# Shaping a minibinder against S-adenosylmethionine decarboxylase proenzyme

The target, S-adenosylmethionine decarboxylase proenzyme from a Gracilibacteria bacterium: MNGNDYINLKFKNDNISAINKPKGTHILAEFYGIEESFGLTEDYLKEKMSLFVKQANLFELGNIFHSFGENSYTFVICLAESHFTLHSWPEDNYLTLDIFVCDYKKDNKEKAFDLFEKVAKFYNPKHIEKKIIYR

The starting minibinder, 93 residues long: GLARARALGKEIVKLGNEAQAEMKKLVKEYKDKGDPKLNDKYDDLAEQVDEEFDFAIKFLLKKTKDPKLEIKDAKKLLGGVFNMAFMKLKQIN

Modelled complex:
């Protein structure tokens, strides 16, 4: 106990406060009950998600989309100091959504929630499991 | 060429406008028969229908010069947009 307390006190008093720790909001979501019959193309999804990113006042740097066929895909969108991902399992009417928005220079939490709401409205899942992590 | 792109674009606009108008009519019919407490949800969906069809039509019009785009592809996309809106409409109740 005393040795562990000494180590904790020493590091707590040393330069922990000097570490620049960028903060941010991470939204982790599981969408259930997604209708599989959208007939949407890869290009359509790319343009739709780029629109949502812009409307949320976020900046897209690039993306990678990989199709496994029949609306099954992995879609990763690189944002400025942030990221946005979608993974679909159409055979289970299921999609996962990850959004991280960094608080560079100001609190950007509302941009993360705004992007989330646009994506949720678009996919219209019957049920959402959502977790929010602040770091 | 250009003649094909123009003809395809004209047909896309016609089909898209017709589908949009039909969905707007359905939303209004459901609103008129539904619980007035849900009017804001029906109005929000009507606005979303306008936005979604505008986006889809513009998306397709940007691609009319691509020889791989055929009217059947446009019909499939516009049909998908219609079906998504209809599913949302049915879920308001």
């Amino acid at each position: 106990m005393n040795g562990n307390d000494y180590i904790n006190l020493k590091f707590k008093n040393d330069n922990i406060s000097a570490i620049n720790k960028p903060k941010g909001t991470h939204i982790l979501a599981e969408f259930y009950g997604i209708e599989e019959s959208f007939g949407l193309t890869e290009d359509y999804l790319k343009e739709k998600m780029s629109l949502f990113v812009k409307q949320a006042n976020l900046f897209e740097l690039g993306n990678i989309f990989h199709s496994f066929g029949e609306n099954s895909y992995t879609f990763v969108i690189c944002l400025a100091e942030s990221h946005f991902t979608l993974h679909s399992w159409p055979e289970d009417n299921y999609l996962t959504l990850d959004i991280f928005v960094c608080d560079y220079k100001k609190d950007n939490k509302e941009k993360a929630f705004d992007l989330f709401e646009k994506v949720a409205k678009f996919y219209n899942p019957k049920h959402i499991e959502k977790k929010i992590i602040y770091r | 060429g250009l003649a094909r792109a123009r003809a395809l674009g004209k047909e896309i606009v016609k089909l898209g406008n017709e589908a949009q108008a039909e969905m707007k009519k359905l939303v209004k019919e459901y609103k008129d028969k539904g619980d007035p407490k849900l009017n804001d949800k029906y109005d929000d969906l009507a606005e979303q229908v306008d936005e979604e069809f505008d986006f889809a039509i513009k998306f397709l019009l940007k691609k009319t010069k691509d020889p791989k785009l055929e009217i059947k592809d446009a019909k499939k996309l516009l049909g998908g947009v219609f079906n998504m809106a209809f599913m949302k409409l049915k879920q308001i109740n």

Every structure and binding outcome here comes from computation rather than experiment.

The binder meets the target with two helices. On helix 2, F55 and F59 lie against target Y44 and E47, while D44, E52, K62 and K63 form salt bridges with target K121, K48, E47 and D43, respectively. On helix 3, L77 and M84 cover target L40, and K88 and Q91 reach the target loop at N124.

Each candidate adds mutations to the best design so far, and they carry forward only if it improves.

## Around target K121 and N124

What are D44V, Q48I and G80Y together likely to do to binding?

Prediction: Likely very little, so the starting design stays. Binder positions 44 and 48 let go of target K121, giving up a salt bridge. On helix 3, Y80 reaches target S37 and L40, but L77 loses target L40 and M84 loses target F122. The gains and losses may cancel.

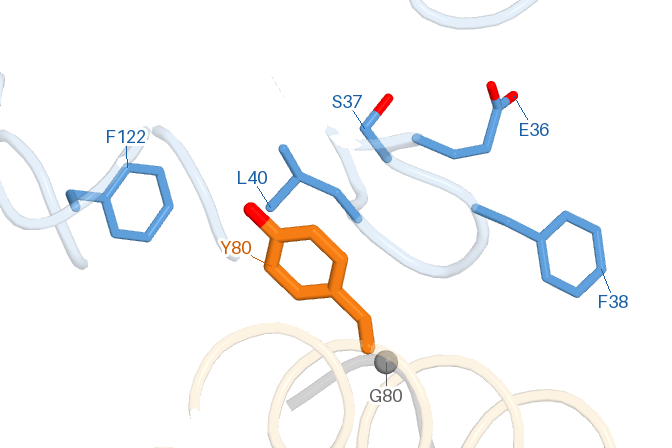
G80Y near target S37, F38 and L40, with the old residue gray, the new one orange and target residues blue. These views use one predicted model apiece and draw its polar contacts as dashes; the text counts only contacts that most of the models share.

What is your verdict on Q91R: tighter, looser or the same binding?

Prediction: Tighter, and R91 carries forward. Glutamine hydrogen-bonds to target N124, whereas the longer arginine bonds to the backbone of both G33 and N124. Bridging them apparently outweighs the nearby positive charge of target K126 and the loss of binder D44's salt bridge.

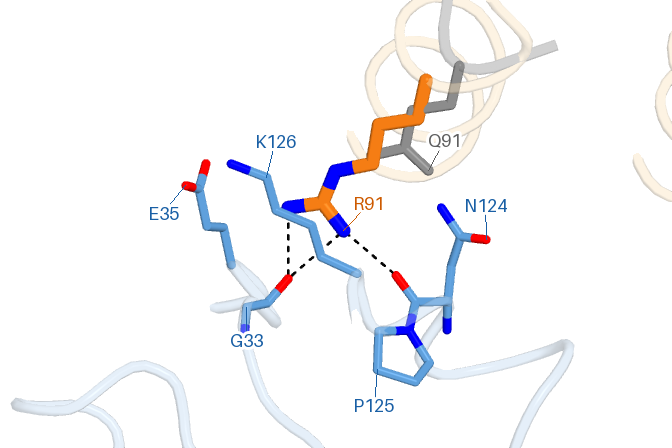
Q91R beside target G33, N124 and K126.

## Helix 2 against target Y44

What do Q48N, F59V and G80F do to affinity for the target?

Prediction: They lower it sharply and are dropped. The small V59 no longer reaches target D43, and N48 loses a hydrogen bond to the target K121 backbone. F80 spreads over the target loop from E36 to L40, while binder L77 and M84 come off L40. Lost packing on either helix could be responsible.

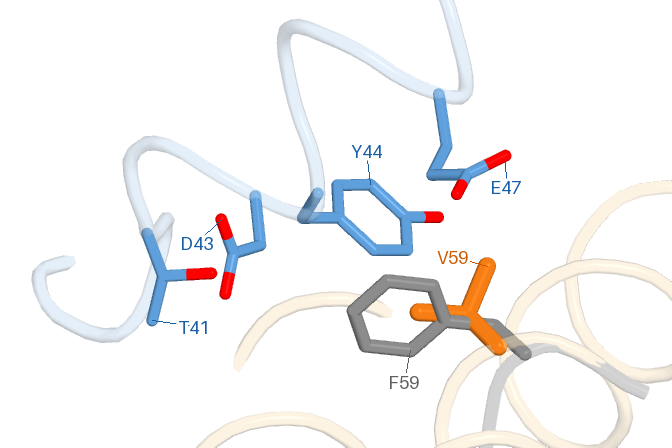
F59V facing target D43, Y44 and E47.

True or false: would F59P cost the binder some of its binding?

Prediction: True, a great deal, so F59 stays. Phenylalanine covers target D43, Y44 and E47, but the proline candidate cannot be placed reliably on the target. Proline removes the aromatic surface and lacks the backbone NH that a helix uses for hydrogen bonding, so it may also distort helix 2.

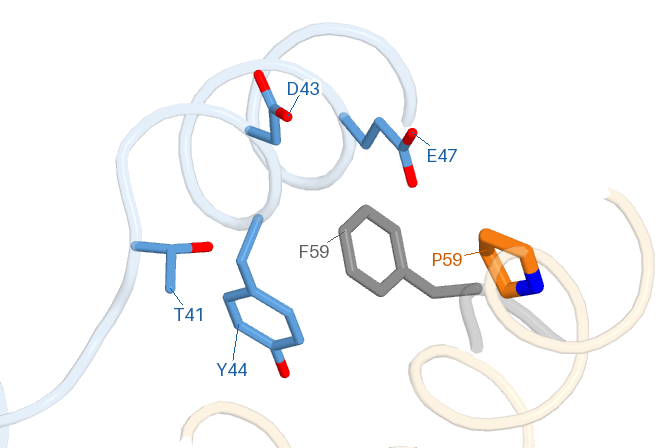
F59P with target D43, Y44 and E47.

## Between target L40 and F122

Do L77V and M84W weaken or strengthen binding?

Prediction: Neither; it holds about steady, and neither mutation is kept. V77 retains target Y44 but misses L40. W84 also leaves L40, staying against target F122 and adding a hydrogen bond to its backbone. That bond, with new polar contacts from binder D44 and E52, may offset the losses.

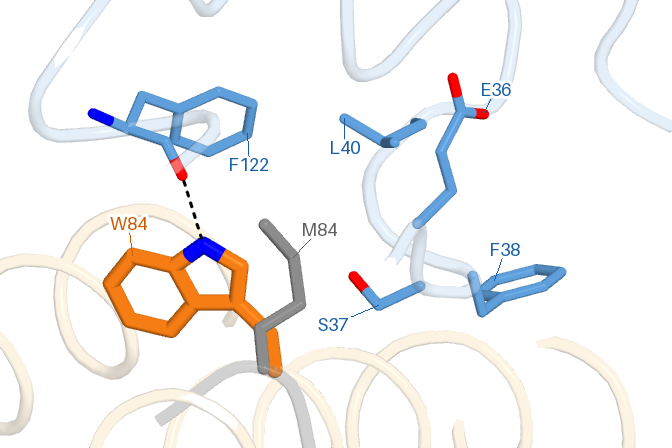
M84W among target F38, L40 and F122.

If K58S, G80A and N83E were the only differences from the best design so far, would binding remain the same?

Prediction: No, it would increase, and all three carry forward. A80 rests on target G39, where glycine only grazed F38. E83 brushes target E36, and binder position 58 makes no lasting contact before or after. Alanine adds a little packing and favors a helix more than glycine does, though its contribution is not isolated.

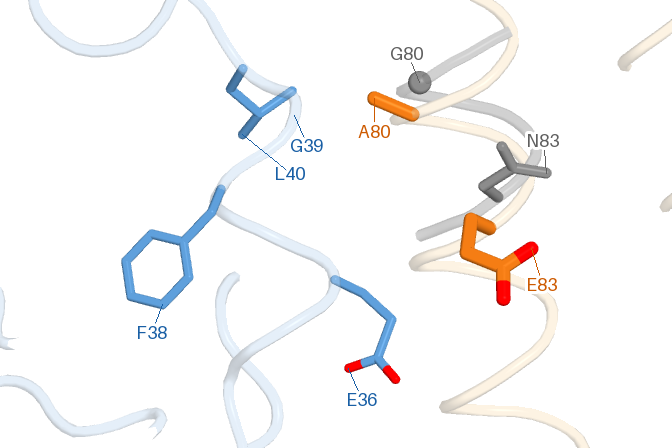
G80A and N83E along target E36, F38, G39 and L40.

## The middle of helix 2

What is Q48N alone likely to do to binding?

Prediction: Likely nothing much, so Q48 remains. The shorter amide still touches target K121 but loses the hydrogen bond to its backbone, while contacts shift elsewhere. That bond seems dispensable, which suggests that the earlier drop with Q48N owes more to F59V, G80F or both.

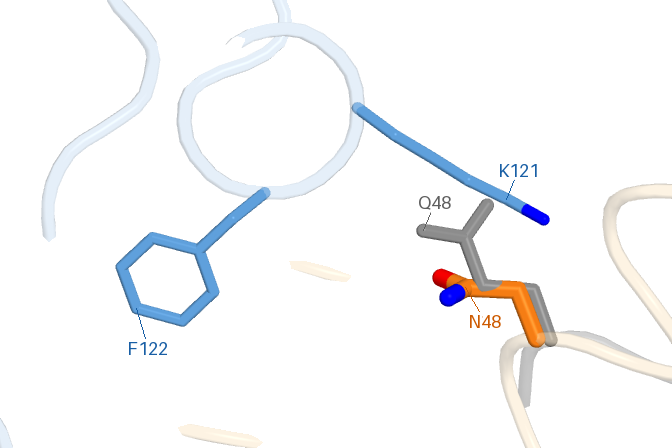
Q48N next to target K121 and F122.

How do you judge Q48M, E52M and F55I: tighter, looser or the same?

Prediction: Far looser, and all are discarded. No dependable bound arrangement emerges, so only the old contacts offer clues. E52M removes the charge that pairs with target K48, F55I removes a ring lying across target Y44, E47, K48 and L51, and Q48M removes an amide. The first two seem likelier causes, since binder position 48 tolerates other changes.

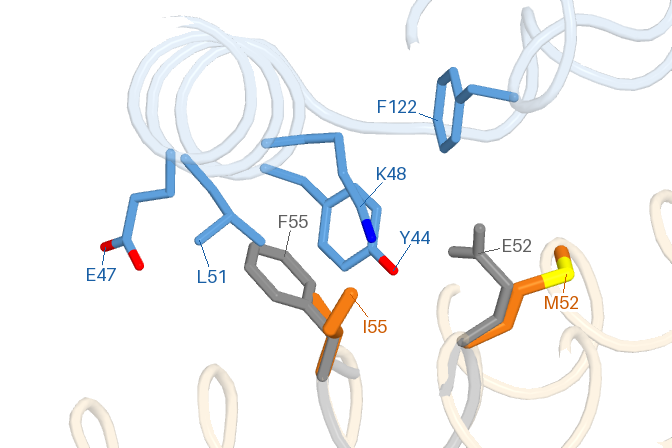
F55I and E52M laid onto the earlier design's pose, near target Y44, K48 and L51.

## Helix 3 along target E35 to Y44

Can you tell what F86V and M87F do to affinity?

Prediction: They raise it, and both carry forward. M87 touches target E36, whereas F87 lies against E35 and F38. Binder A80 and M84 also gain target F38, and V81 reaches target Y44. Binder position 86 has no lasting target contact either way, so a hydrophobic cluster around F38 is a plausible explanation, although V86 could help indirectly.

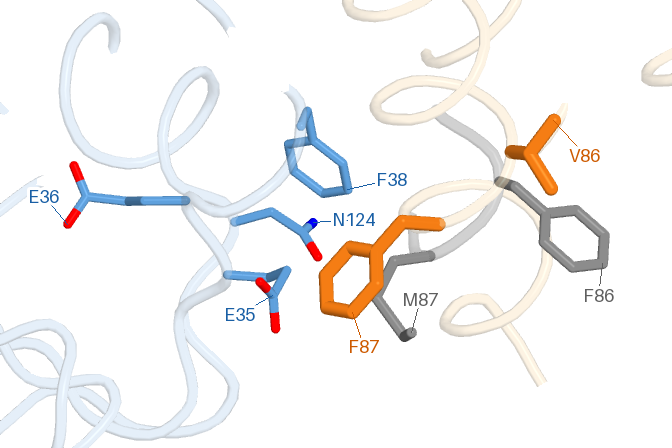
M87F and F86V with target E35, E36 and F38.

Is it true or false that L77D would cost some binding?

Prediction: True; much is lost, and L77 stays. Leucine sits against target L40 and Y44. Aspartate keeps Y44 and hydrogen-bonds to target T41, but gives up L40. The new bonds probably cannot repay the lost hydrophobic packing and the cost of drawing a charged group out of water.

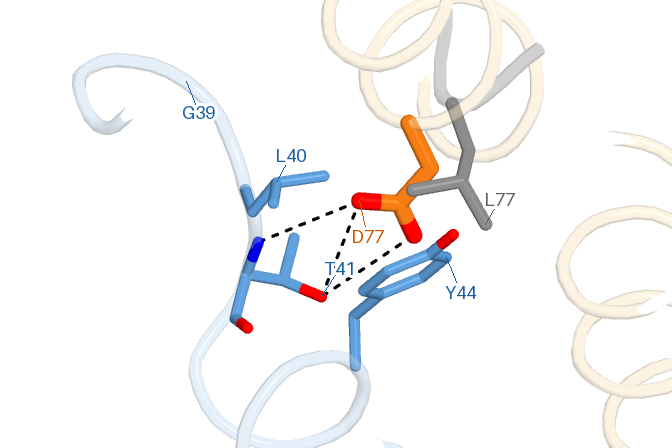
L77D beside target L40, T41 and Y44.

Does pairing L77V with M84A weaken or strengthen binding?

Prediction: It weakens binding greatly, so the pair is dropped. V77 again misses target L40. M84 spans target F38, L40 and F122, whereas A84 only skims S37. Because V77 is tolerated alongside W84 in an earlier design, the missing bulk at binder position 84 is the likelier problem.

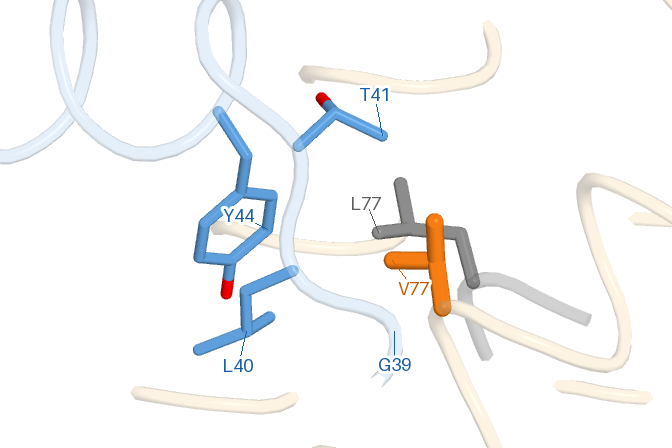
L77V near target G39, L40 and Y44.

## The target loops at G33 and N124

With R91H as the only difference, would binding remain the same?

Prediction: No, it would fall steeply, so R91 is retained. Arginine links the backbone of target G33 and N124, while the histidine candidate yields no trustworthy complex to inspect. Histidine is shorter and has fewer hydrogen-bond donors, so it probably cannot make the same bridge.

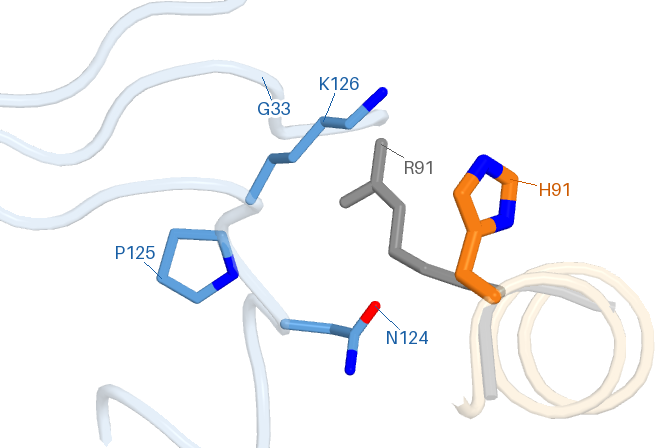
R91H laid onto the earlier design's pose, beside target G33, N124 and K126.

What is the likely effect of E52V, F59H and R91L on binding?

Prediction: Likely a large loss, and none is kept. Where this candidate would sit is uncertain. Valine cannot reproduce E52's polar bonds to target Y44 and K48, histidine offers target Y44 a smaller and more polar ring, and leucine's side chain cannot replace R91's hydrogen bonds. Any of these could contribute.

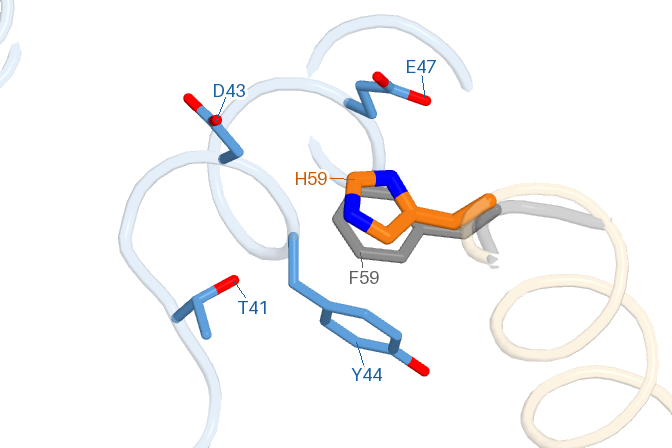
F59H laid onto the earlier design's pose, facing target D43, Y44 and E47.

What verdict do you give A80Y with K88E: tighter, looser or the same?

Prediction: Much looser, so A80 and K88 remain. Y80 trades alanine's contacts with target F38 and G39 for L40 and F122. E88 loses lysine's hydrogen bonds to the backbone of target K121 and F122, as expected when an acceptor replaces a donor. Helix 2 also loses contacts, suggesting that the binder shifts. Y80 is tolerated in the first candidate, so K88E or the combination may matter more than bulk alone.

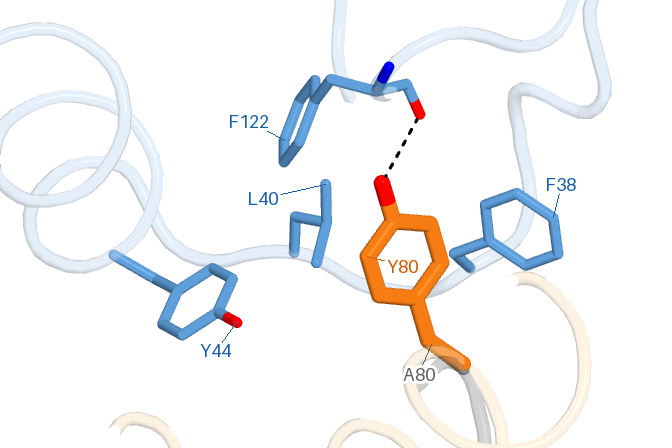
A80Y near target F38, L40 and F122, with the old binder laid onto the new pose.

## The target rings F38 and Y44

What happens to affinity with T64I and F87N?

Prediction: It drops a long way, and both are set aside. N87 keeps target E35 but loses F38, as does binder A80. Binder position 64 makes no lasting target contact with either residue. The likely cost is a thinner hydrophobic cluster around F38, which a new salt bridge from R91 to target E35 does not make up for.

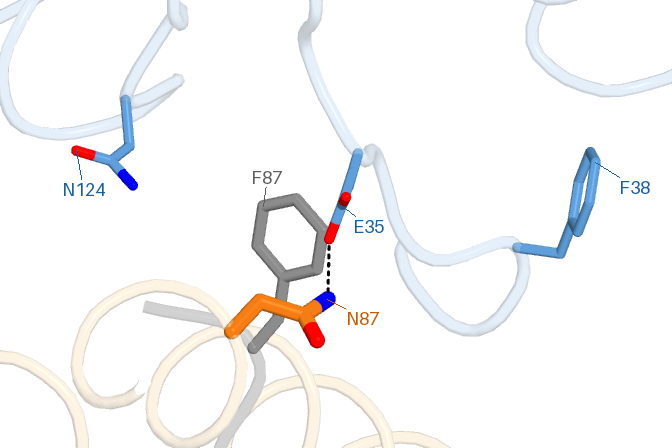
F87N with target E35, F38 and N124.

True or false: would F55W give up some binding?

Prediction: True, and by a wide margin, so F55 stays. Tryptophan touches the same target residues, Y44, E47, K48 and L51, and only binder V81's contact with Y44 disappears. The contacts do not explain so large a drop; the bigger ring may simply fit less well.

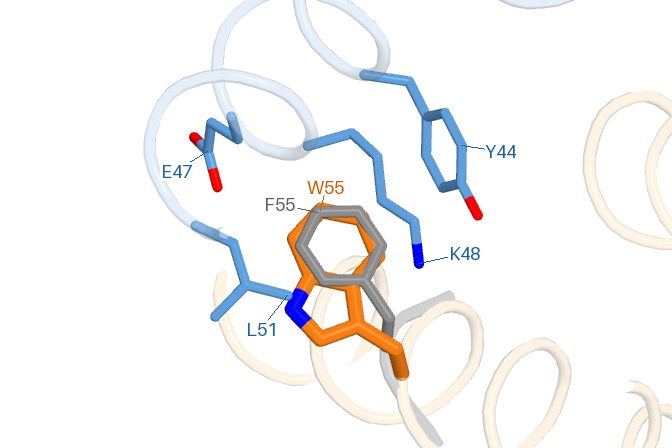
F55W against target Y44, E47, K48 and L51.

## The whole interface

The best design overall carries Q91R, K58S, G80A, N83E, F86V and M87F. It is predicted to bind far better than the start, and its interface is modelled with confidence.

Its sequence: GLARARALGKEIVKLGNEAQAEMKKLVKEYKDKGDPKLNDKYDDLAEQVDEEFDFAISFLLKKTKDPKLEIKDAKKLLGAVFEMAVFKLKRIN

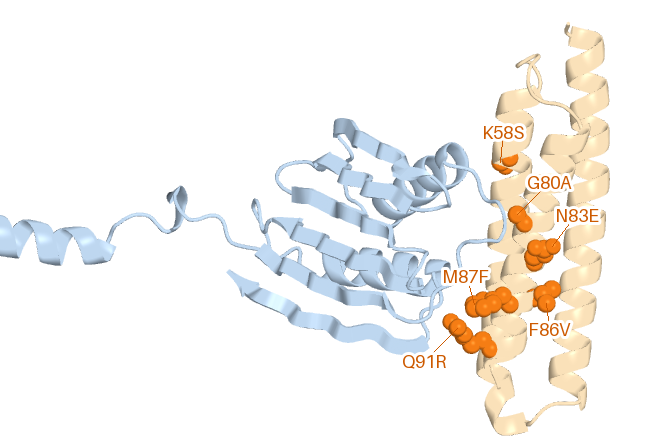
The final complex, with the target pale blue, the binder pale orange and side chains that differ from the start as orange spheres.

The predictions favor a binder that covers target F38, L40, Y44 and F122 with hydrophobic side chains of suitable size. That means phenylalanines at binder positions 55 and 59, leucine at 77, a large nonpolar residue such as methionine at 84, and phenylalanine at 87. Alanine fits at 80, where no candidate with an aromatic ring improves. The preferences at 80, 84 and 87 are inferred from combined mutations.

Around this core, they favor long hydrogen-bond donors that reach the target backbone: arginine at 91, which improves predicted binding on its own, and probably lysine at 88. Binder D44, E52 and K62 complement target K121, K48 and E47, although binder positions 44 and 48 appear forgiving.

The clearest things to avoid are proline at 59, aspartate at 77, histidine at 91 and tryptophan at 55, each of which sharply lowers predicted binding by itself. Alanine at 84, asparagine at 87, glutamate at 88 and nonpolar replacements for E52 also appear only in candidates predicted to bind much more weakly.